Student: The target is a bacterial toxin: MPKYILSTEAQNSLKGIQKFSKENFGKNRTKLYLEELRKQLKALAENPSLGVVREDLKVGFYSHFTGSHTIYYRIPPEYIDIIDVLHQSMDPSRHISN

The starting nanobody, numbered sequentially along its chain, is: QVQLVESGGGLVQAGGSLRLSCAASGITSSPNVMAWYRQDPGKQRALVARILFLGDIDYDDSVKGRFTISRDNAKNTVHLQMNSLKPEDTAVYYCNAIVGLSGREYWGQGTQVTVSS

Predicted structure:
């Protein structure tokens, strides 16, 4: 099993980030940005304590701020579940179930 | 409903190349993991190569530098480029995918790769 698993919502959000970034900043900057997000996801899976508790959203939820986006996740026994990846300007309560 | 369909296997001489392909259908989200396993007669399936949705890759040590795994998330396909093939690479190769947060695992029917000396 991988160290992290992406939800359907997280996959869709990452596709949207790629599309928006490619349309506004071009292919090369988008590649670098997605690589940075991937590195952040791996680092978080290796050390889930990097995030903060977000029980205001749902019991067992955490978030990790990466500057432009925030990663929302849970910590099952053997891996982390990536619930969503949202731009810093978005209201997580609007996009993540309570 | 979820189907994994492999293609590209066959007979090739040592030193040759093959490209395996596998397409996933009947899914509502991209697989978190797509992988190739091999099975020798009388043995358990062994991981050959694995690639995650965002491109993280693991190879078995015996194939590093010779095999390259890649995936196309838009088409839910995974490929294994097998170069510098050896007779010891002869096996049935299985496509594998892990879909959803439940970690549900799916397998293809397998494709025979035979490398003659």
């Amino acid at each position: 099993m991988p160290k992290y698993i992406l939800s359907t919502e997280a996959q869709n959000s990452l596709k949207g980030i790629q599309k928006f970034s490619k349309e506004n900043f071009g292919k090369n900057r988008t590649k670098l940005y997605l690589e940075e997000l991937r590195k952040q996801l791996k680092a978080l899976a290796e050390n889930p304590s990097l995030g903060v508790v977000r029980e205001d959203l749902k019991v067992g939820f955490y978030s990790h701020f990466t500057g432009s986006h925030t990663i929302y996740y849970r910590i099952p026994p053997e891996y982390i579940d990536i619930i969503d990846v949202l731009h810093q300007s978005m209201d997580p309560s609007r996009h993540i179930s309570n | 409903q979820v189907q994994l369909v492999e293609s590209g296997g066959g007979l090739v001489q040592a030193g040759g190349s093959l490209r395996l392909s596998c397409a996933a259908s009947g899914i509502t989200s991209s697989p978190n993991v797509m992988a190739w396993y091999r099975q020798d007669p009388g043995k358990q399936r062994a991981l050959v190569a694995r690639i995650l949705f965002l491109g993280d890759i693991d190879y078995d040590d015996s194939v590093k530098g010779r095999f390259t795994i890649s995936r196309d998330n838009a088409k839910n396909t995974v490929h294994l480029q097998m170069n510098s093939l050896k007779p010891e690479d002869t096996a049935v190769y299985y496509c594998n995918a892990i879909v959803g947060l439940s970690g549900r695992e799916y397998w293809g029917q397998g494709t025979q790769v035979t490398v003659s000396s």

Tutor: Every structure and binding effect we discuss is a computational prediction, not a measurement.

Student: True or false: a binder with leucine in place of Phe53 and serine in place of Gly103 is predicted to outperform the starting parent.

Tutor: False, it is predicted to underperform badly, so the parent stays. The binder's Phe53, in CDR2, rests against target Leu6, Gln11 and Lys15, while Gly103 in CDR3 only grazes target Met1. The variant has no reliable placement. Losing the broad aromatic ring seems the likelier cause, though the mutations come together.

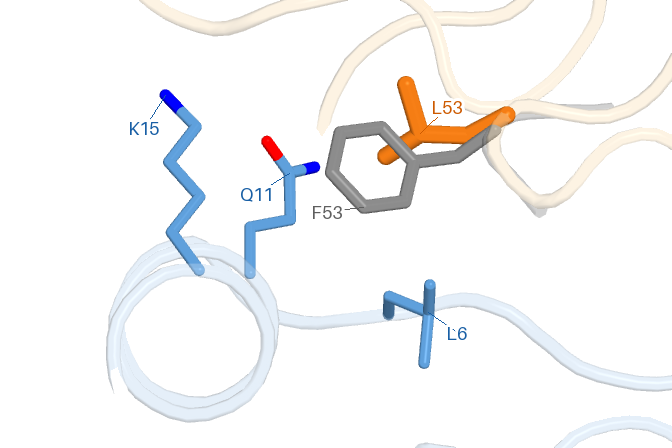
Leucine (orange) in place of binder Phe53 (gray), with target Leu6, Gln11 and Lys15 (blue). Each close-up shows one of several predicted models, with close polar atoms joined by dashes; a bond that most other predictions lack is treated as absent in the text.

Student: Would serine in place of Val33 and methionine in place of Leu54 give me a better predicted binder?

Tutor: Yes, a better predicted binder, which becomes the parent. In CDR2, Met54 keeps leucine's contacts with target Leu14 and Arg38 and also reaches Leu41, suggesting that a longer, flexible hydrophobic chain suits this helical surface. Ser33 in CDR1 touches target Pro2, as valine does. Binder Ile98 now meets Pro2 too, while binder Asp56 loses its salt bridge to target Lys42. Neither mutation can take sole credit.

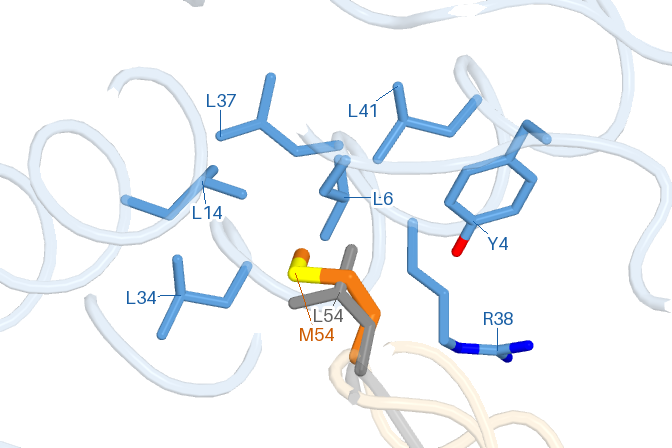
Methionine in place of binder Leu54, with target residues including Leu14, Arg38 and Leu41.

Student: How do glutamine in place of Asn32 and leucine in place of Gly100 affect recognition of the target?

Tutor: Predicted recognition suffers greatly, and neither is kept. Asn32 in CDR1 lies against target Ile5 and Leu6 and hydrogen-bonds to the Leu6 backbone. Glutamine may be too long for that bond, and leucine may crowd the spot where Gly100 in CDR3 skims Ile5. Without a dependable model of the new complex, both remain guesses.

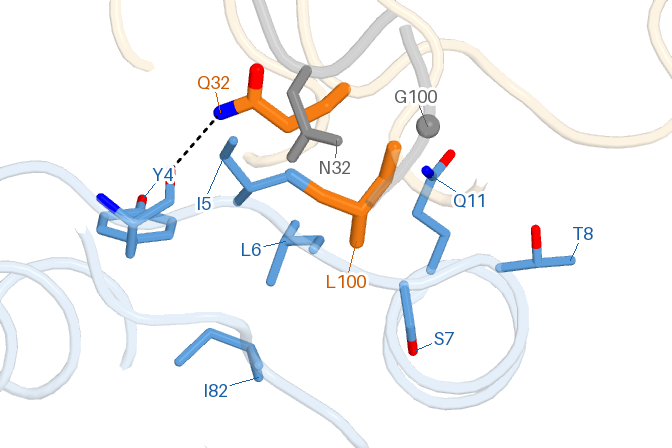
Glutamine in place of binder Asn32 and leucine in place of Gly100, near target Ile5 and Leu6.

Student: Classify asparagine in place of Pro31 with leucine in place of Phe53: enhancing, neutral or detrimental for predicted affinity?

Tutor: Strongly detrimental in the prediction, with no convincing bound arrangement, so the parent stands. Pro31 in CDR1 hardly meets target Gln11, whereas binder Phe53 covers target Leu6, Gln11, Leu14 and Lys15. Leucine at 53 has now fared badly with different partners, which strengthens the suspicion that the ring matters.

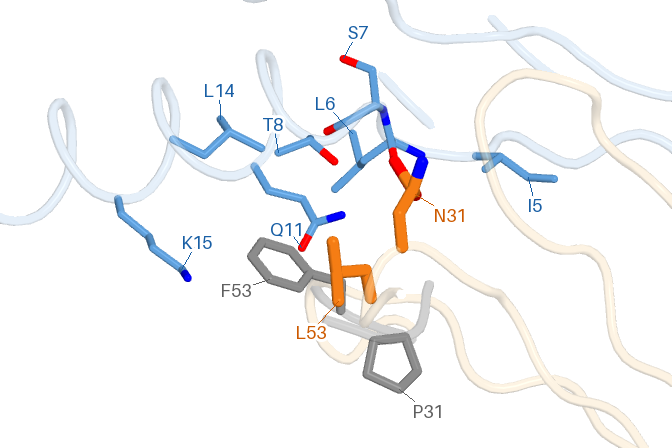
Leucine in place of binder Phe53 and asparagine in place of Pro31, near target Leu6, Gln11 and Lys15.

Student: How does a variant with histidine in place of Arg50 and lysines in place of Phe53 and Met54 compare with the parent?

Tutor: Its predicted affinity falls far short, and it is dropped. Arg50 in CDR2 only brushes target Met1, but binder Phe53 and Met54 together cover target Leu6, Leu14 and Leu41. The new contacts are uncertain, but burying lysines among those leucines, near the target's positive Lys15 and Arg38, would probably be costly.

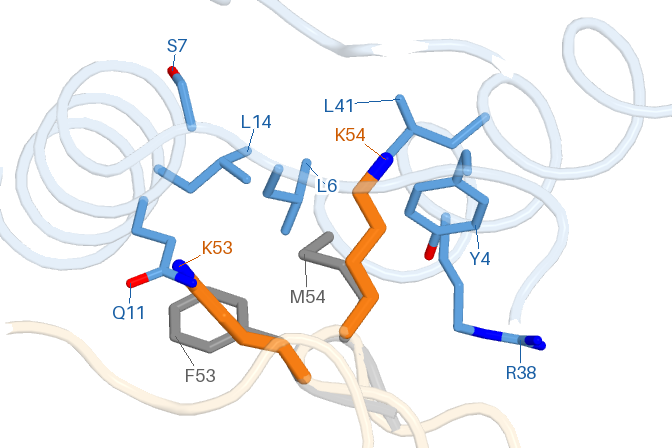
Lysines in place of binder Phe53 and Met54, overlaid on the parent's pose, near target Leu6, Leu14 and Arg38.

Student: True or false: threonine in place of Ser30 with glycine in place of Leu101 is predicted to outperform the parent.

Tutor: False, the two are predicted to roughly tie, and the parent stays. Thr30 in CDR1 keeps serine's backbone hydrogen bond to target Gln11. In CDR3, Gly101 gives up leucine's packing against target Ser7 and Asp81 and its backbone bond to Tyr79, and binder Ser29 leaves target Thr8. Those contacts seem dispensable, unless threonine compensates.

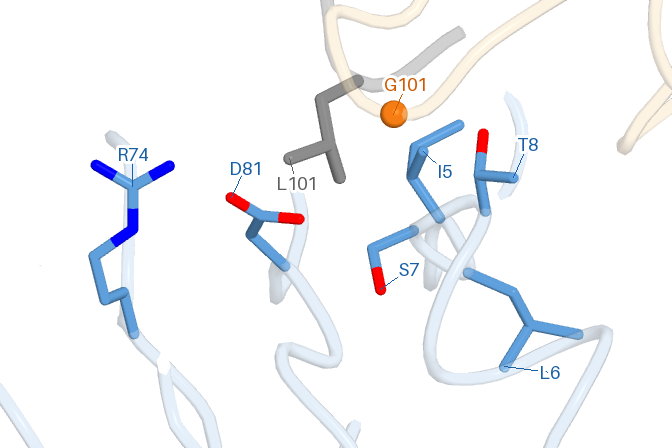
Glycine in place of binder Leu101, near target Ile5, Ser7 and Asp81.

Student: Would serine in place of Phe53 and leucine in place of Gly103 give me a better predicted binder?

Tutor: No, a much worse one by prediction, so both are discarded. No trustworthy complex emerges. A small polar serine presumably cannot cover target Leu6 and Leu14 as the ring does, though added bulk near target Met1 could also hurt.

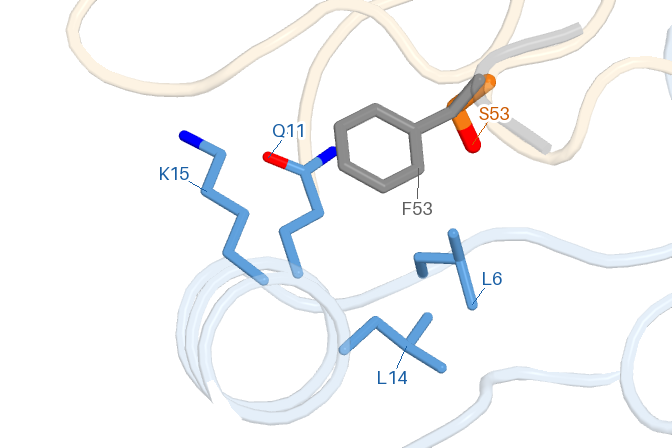
Serine in place of binder Phe53, overlaid on the parent's pose, with target Leu6, Gln11, Leu14 and Lys15.

Student: What happens to recognition with tyrosine in place of Leu52, valine in place of Ile98 and glutamate in place of Gly100?

Tutor: Predicted recognition improves, and this becomes the parent. Tyr52 in CDR2 retains leucine's packing against target Pro2 and Tyr4 and adds a hydrogen bond to the Lys3 backbone, which leucine's side chain cannot make. In CDR3, Val98 keeps target Pro2 and trades Met1 for Ile5, while Glu100, like glycine, only skims Ile5.

Elsewhere, the binder's framework Tyr37 bonds to the target's Met1 backbone, and binder Arg50 settles against Met1 and Pro2. The binder loses the Asp56 salt bridge to target Arg38, the Leu101 bond to target Tyr79 and the Ser29 contact with target Thr8. A closer fit around the target's N-terminus may outweigh those losses, but the credit belongs to the set.

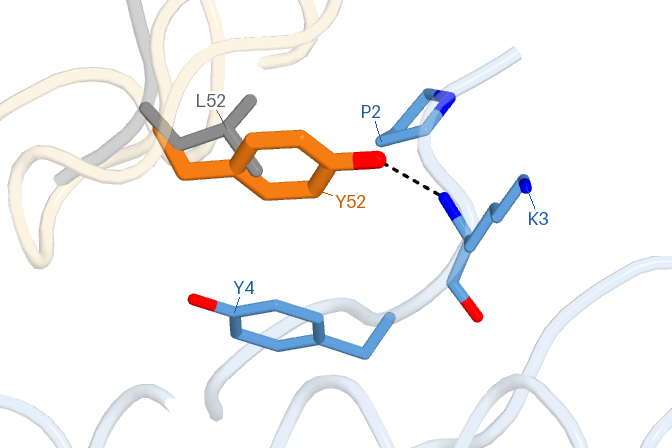
Tyrosine in place of binder Leu52, with target Pro2, Lys3 and Tyr4.

Student: Classify asparagine in place of Ser30 with leucines in place of Met54 and Val98: enhancing, neutral or detrimental?

Tutor: Severely detrimental to predicted affinity, so the parent remains. There, binder Met54 contacts target Leu14, Arg38 and Leu41, with a backbone bond to Arg38; Val98 sits against target Pro2 and Ile5; and the Ser30 backbone bonds to target Gln11. The variant cannot be placed reliably. Leucine at 54 allows an interface in the starting design, so its shorter reach may be only part of the trouble.

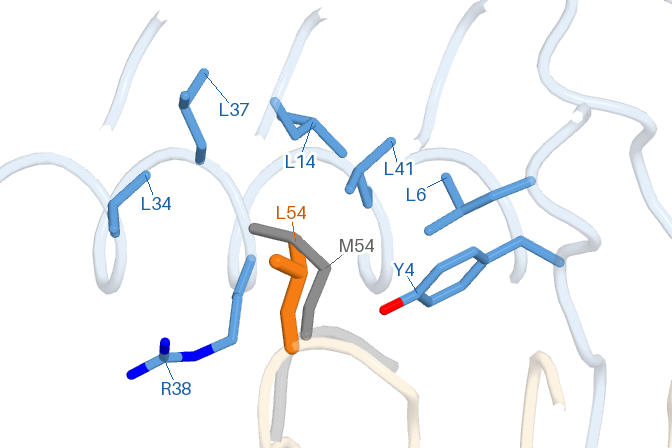
Leucine in place of binder Met54, near target Leu14, Arg38 and Leu41.

Student: How do phenylalanines in place of Ile57 and Asp58, with aspartate in place of Ser102, compare with the parent?

Tutor: Computed affinity falls far short, and none is retained. In the parent's CDR2, Ile57 grazes target Lys42 and Asp58 forms a salt bridge with it, while the Ser102 backbone in CDR3 bonds to target Tyr79. None of the replacements holds a lasting contact. Binder Asn32 and Ser33 also lose their packing against target Ile5, Leu6 and Pro2, while new contacts form with target Thr8, Leu14 and Lys15. The binder seems to shift, perhaps partly from losing the salt bridge.

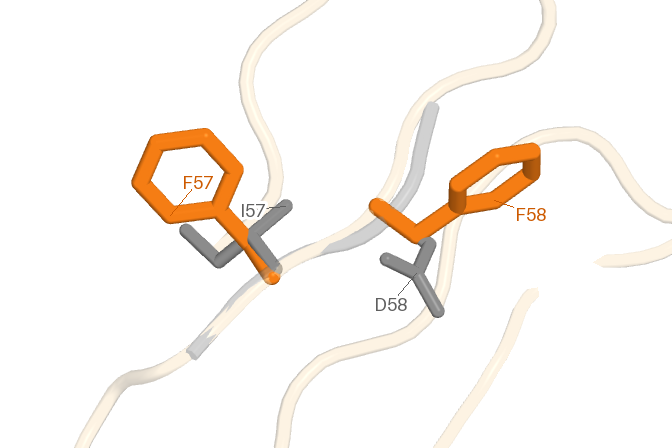
Phenylalanines in place of binder Ile57 and Asp58, with the parent overlaid on the new pose and no target residue near enough to draw.

Student: True or false: aspartate in place of Ser33, proline in place of Arg50 and serine in place of Phe53 are predicted to beat the parent.

Tutor: False, they are predicted to do far worse, with no clear docking arrangement, and the parent stays. Binder Ser33 and Arg50 both lean on target Pro2, and Arg50 also on Met1. Aspartate may bury a charge there, proline may distort the binder's backbone, and serine again removes the ring beside target Leu6.

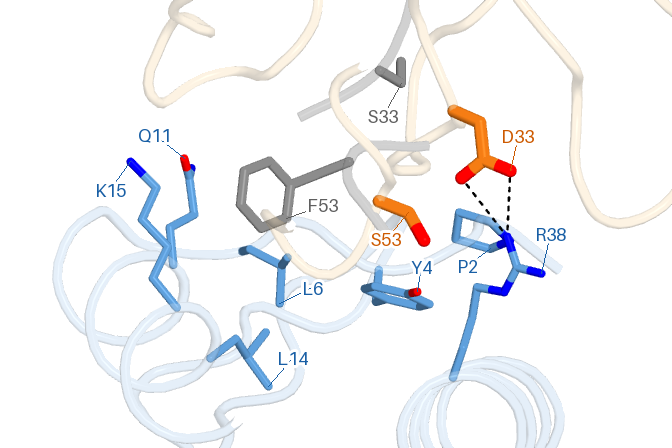
Serine in place of binder Phe53 and aspartate in place of Ser33, near target Pro2, Leu6 and Gln11.

Student: Would aspartate in place of Ser30 and arginine in place of Glu100 give me a better predicted binder?

Tutor: No, a far worse predicted binder, with no credible placement, so neither carries forward. Binder Ser30 bonds to target Gln11 through its backbone, and Glu100 scarcely reaches target Ile5. Both mutations alter charge, but these contacts do not explain so large a loss.

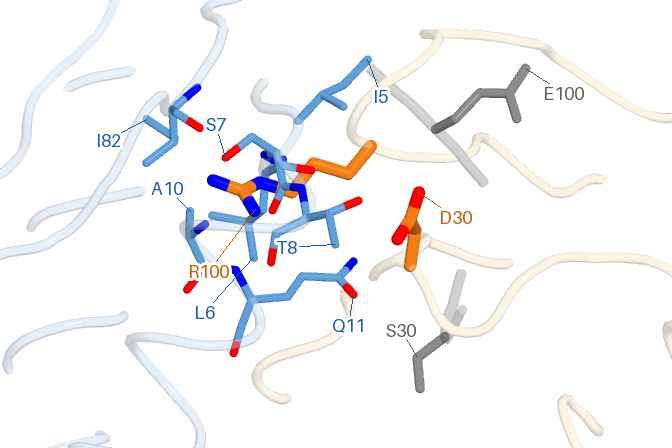
Arginine in place of binder Glu100 and aspartate in place of Ser30, overlaid on the parent's pose, near target Ile5 and Gln11.

Student: How is recognition affected by alanine in place of Ser30 and glutamate in place of Leu101?

Tutor: Modelled recognition improves, making this the parent. Binder Glu101 keeps leucine's contact with target Ser7, gives up Ile5 and Asp81, and hydrogen-bonds to the Thr8 backbone. Binder Ala30 loses the bond to target Gln11 and only brushes it. The new polar contact may outweigh those losses and any repulsion from nearby target Glu9, although alanine could contribute too.

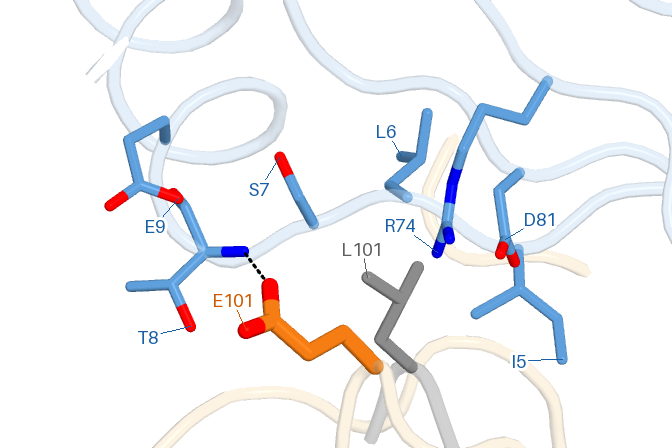
Glutamate in place of binder Leu101, near target Ser7, Thr8 and Glu9.

Student: Classify glycine in place of Ala30 with threonine in place of Gly55: enhancing, neutral or detrimental?

Tutor: Highly detrimental to expected affinity, so the parent is unchanged. Binder Ala30 and Gly55 only graze target Gln11 and Arg38, respectively, and the variant's position is unresolved, so contacts explain little. Gly55 may permit a CDR2 turn that branched threonine resists.

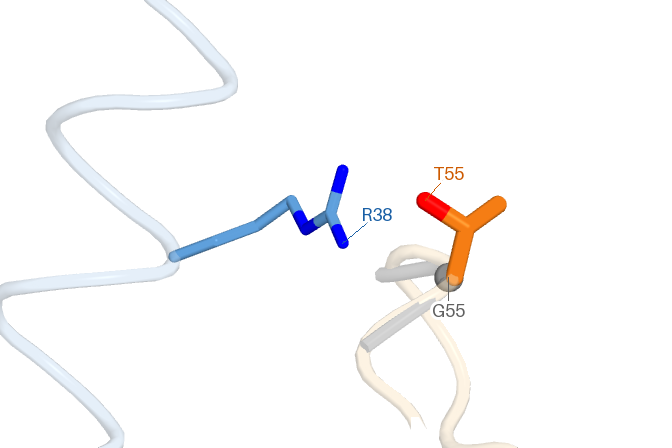
Threonine in place of binder Gly55, overlaid on the parent's pose, with target Arg38.

Student: How does isoleucine in place of Ser33, with valine in place of Tyr52, compare with the parent?

Tutor: It falls far short in predicted affinity and is set aside, with no well-defined complex. Valine cannot reproduce tyrosine's hydrogen bond to the target's Lys3 backbone and probably covers less of Pro2 and Tyr4. Isoleucine may also crowd target Pro2, which binder Ser33 touches only lightly.

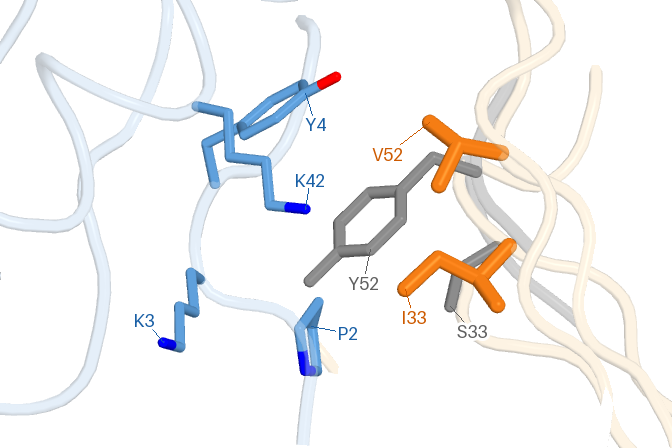
Valine in place of binder Tyr52 and isoleucine in place of Ser33, near target Pro2, Lys3 and Tyr4.

Student: True or false: glycine in place of Ser29, phenylalanine in place of Tyr52 and leucine in place of Met54 are predicted to outperform the parent.

Tutor: False, they are predicted to underperform by a wide margin, with no reliable fit. Ser29 in CDR1 has no persistent contact to lose. Phenylalanine lacks the hydroxyl that bonds to target Lys3, and leucine may no longer reach target Leu41. Either could matter, as could a looser CDR1.

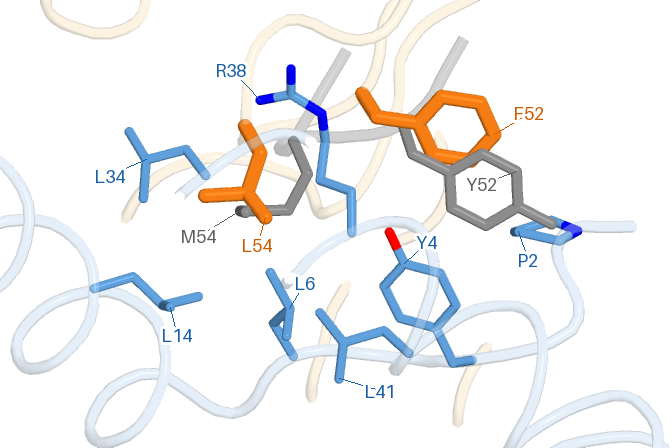
Leucine in place of binder Met54 and phenylalanine in place of Tyr52, near target Pro2, Tyr4, Leu14 and Leu41.

Student: Which design is best overall?

Tutor: The standing parent, predicted to be far better than the start, with a confidently modelled interface. It carries Ala30, Ser33, Tyr52, Met54, Val98, Glu100 and Glu101: QVQLVESGGGLVQAGGSLRLSCAASGITSAPNSMAWYRQDPGKQRALVARIYFMGDIDYDDSVKGRFTISRDNAKNTVHLQMNSLKPEDTAVYYCNAVVEESGREYWGQGTQVTVSS

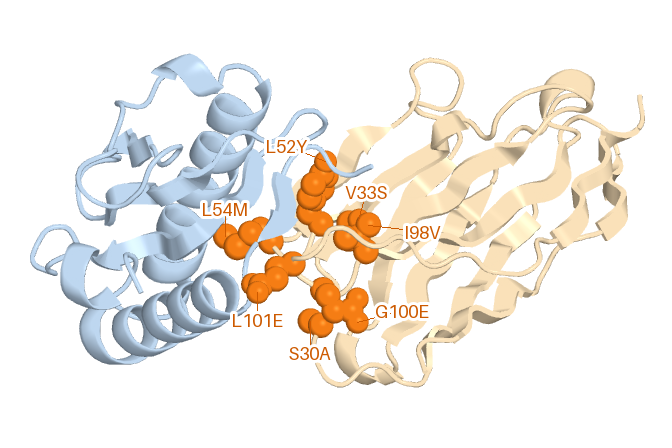
The final complex, target pale blue and binder pale orange, with side chains that differ from the start as orange spheres.

Student: What does this target want from a binder?

Tutor: The predictions favor hydrophobic CDR2 side chains against its helices: an aromatic ring at 53 against target Leu6, Gln11 and Lys15, and methionine at 54 reaching target Leu14, Arg38 and Leu41. Beside them, binder Asp56 hydrogen-bonds to target Tyr4, and binder Asp58 pairs with target Lys42.

They also favor side chains that hydrogen-bond to the target's N-terminal backbone: binder Tyr37, Tyr52, Asn32 and Glu101 meet target Met1, Lys3, Leu6 and Thr8, respectively, while binder Arg50 and Val98 rest against target Pro2.

Every round combines mutations, so individual preferences are inferences. Still, the predictions argue against removing the Phe53 ring, putting lysines against the target's leucines, giving up the polar contacts of binder Asn32, Tyr52 or Asp58, or adding bulk at binder Ser33 or Gly55.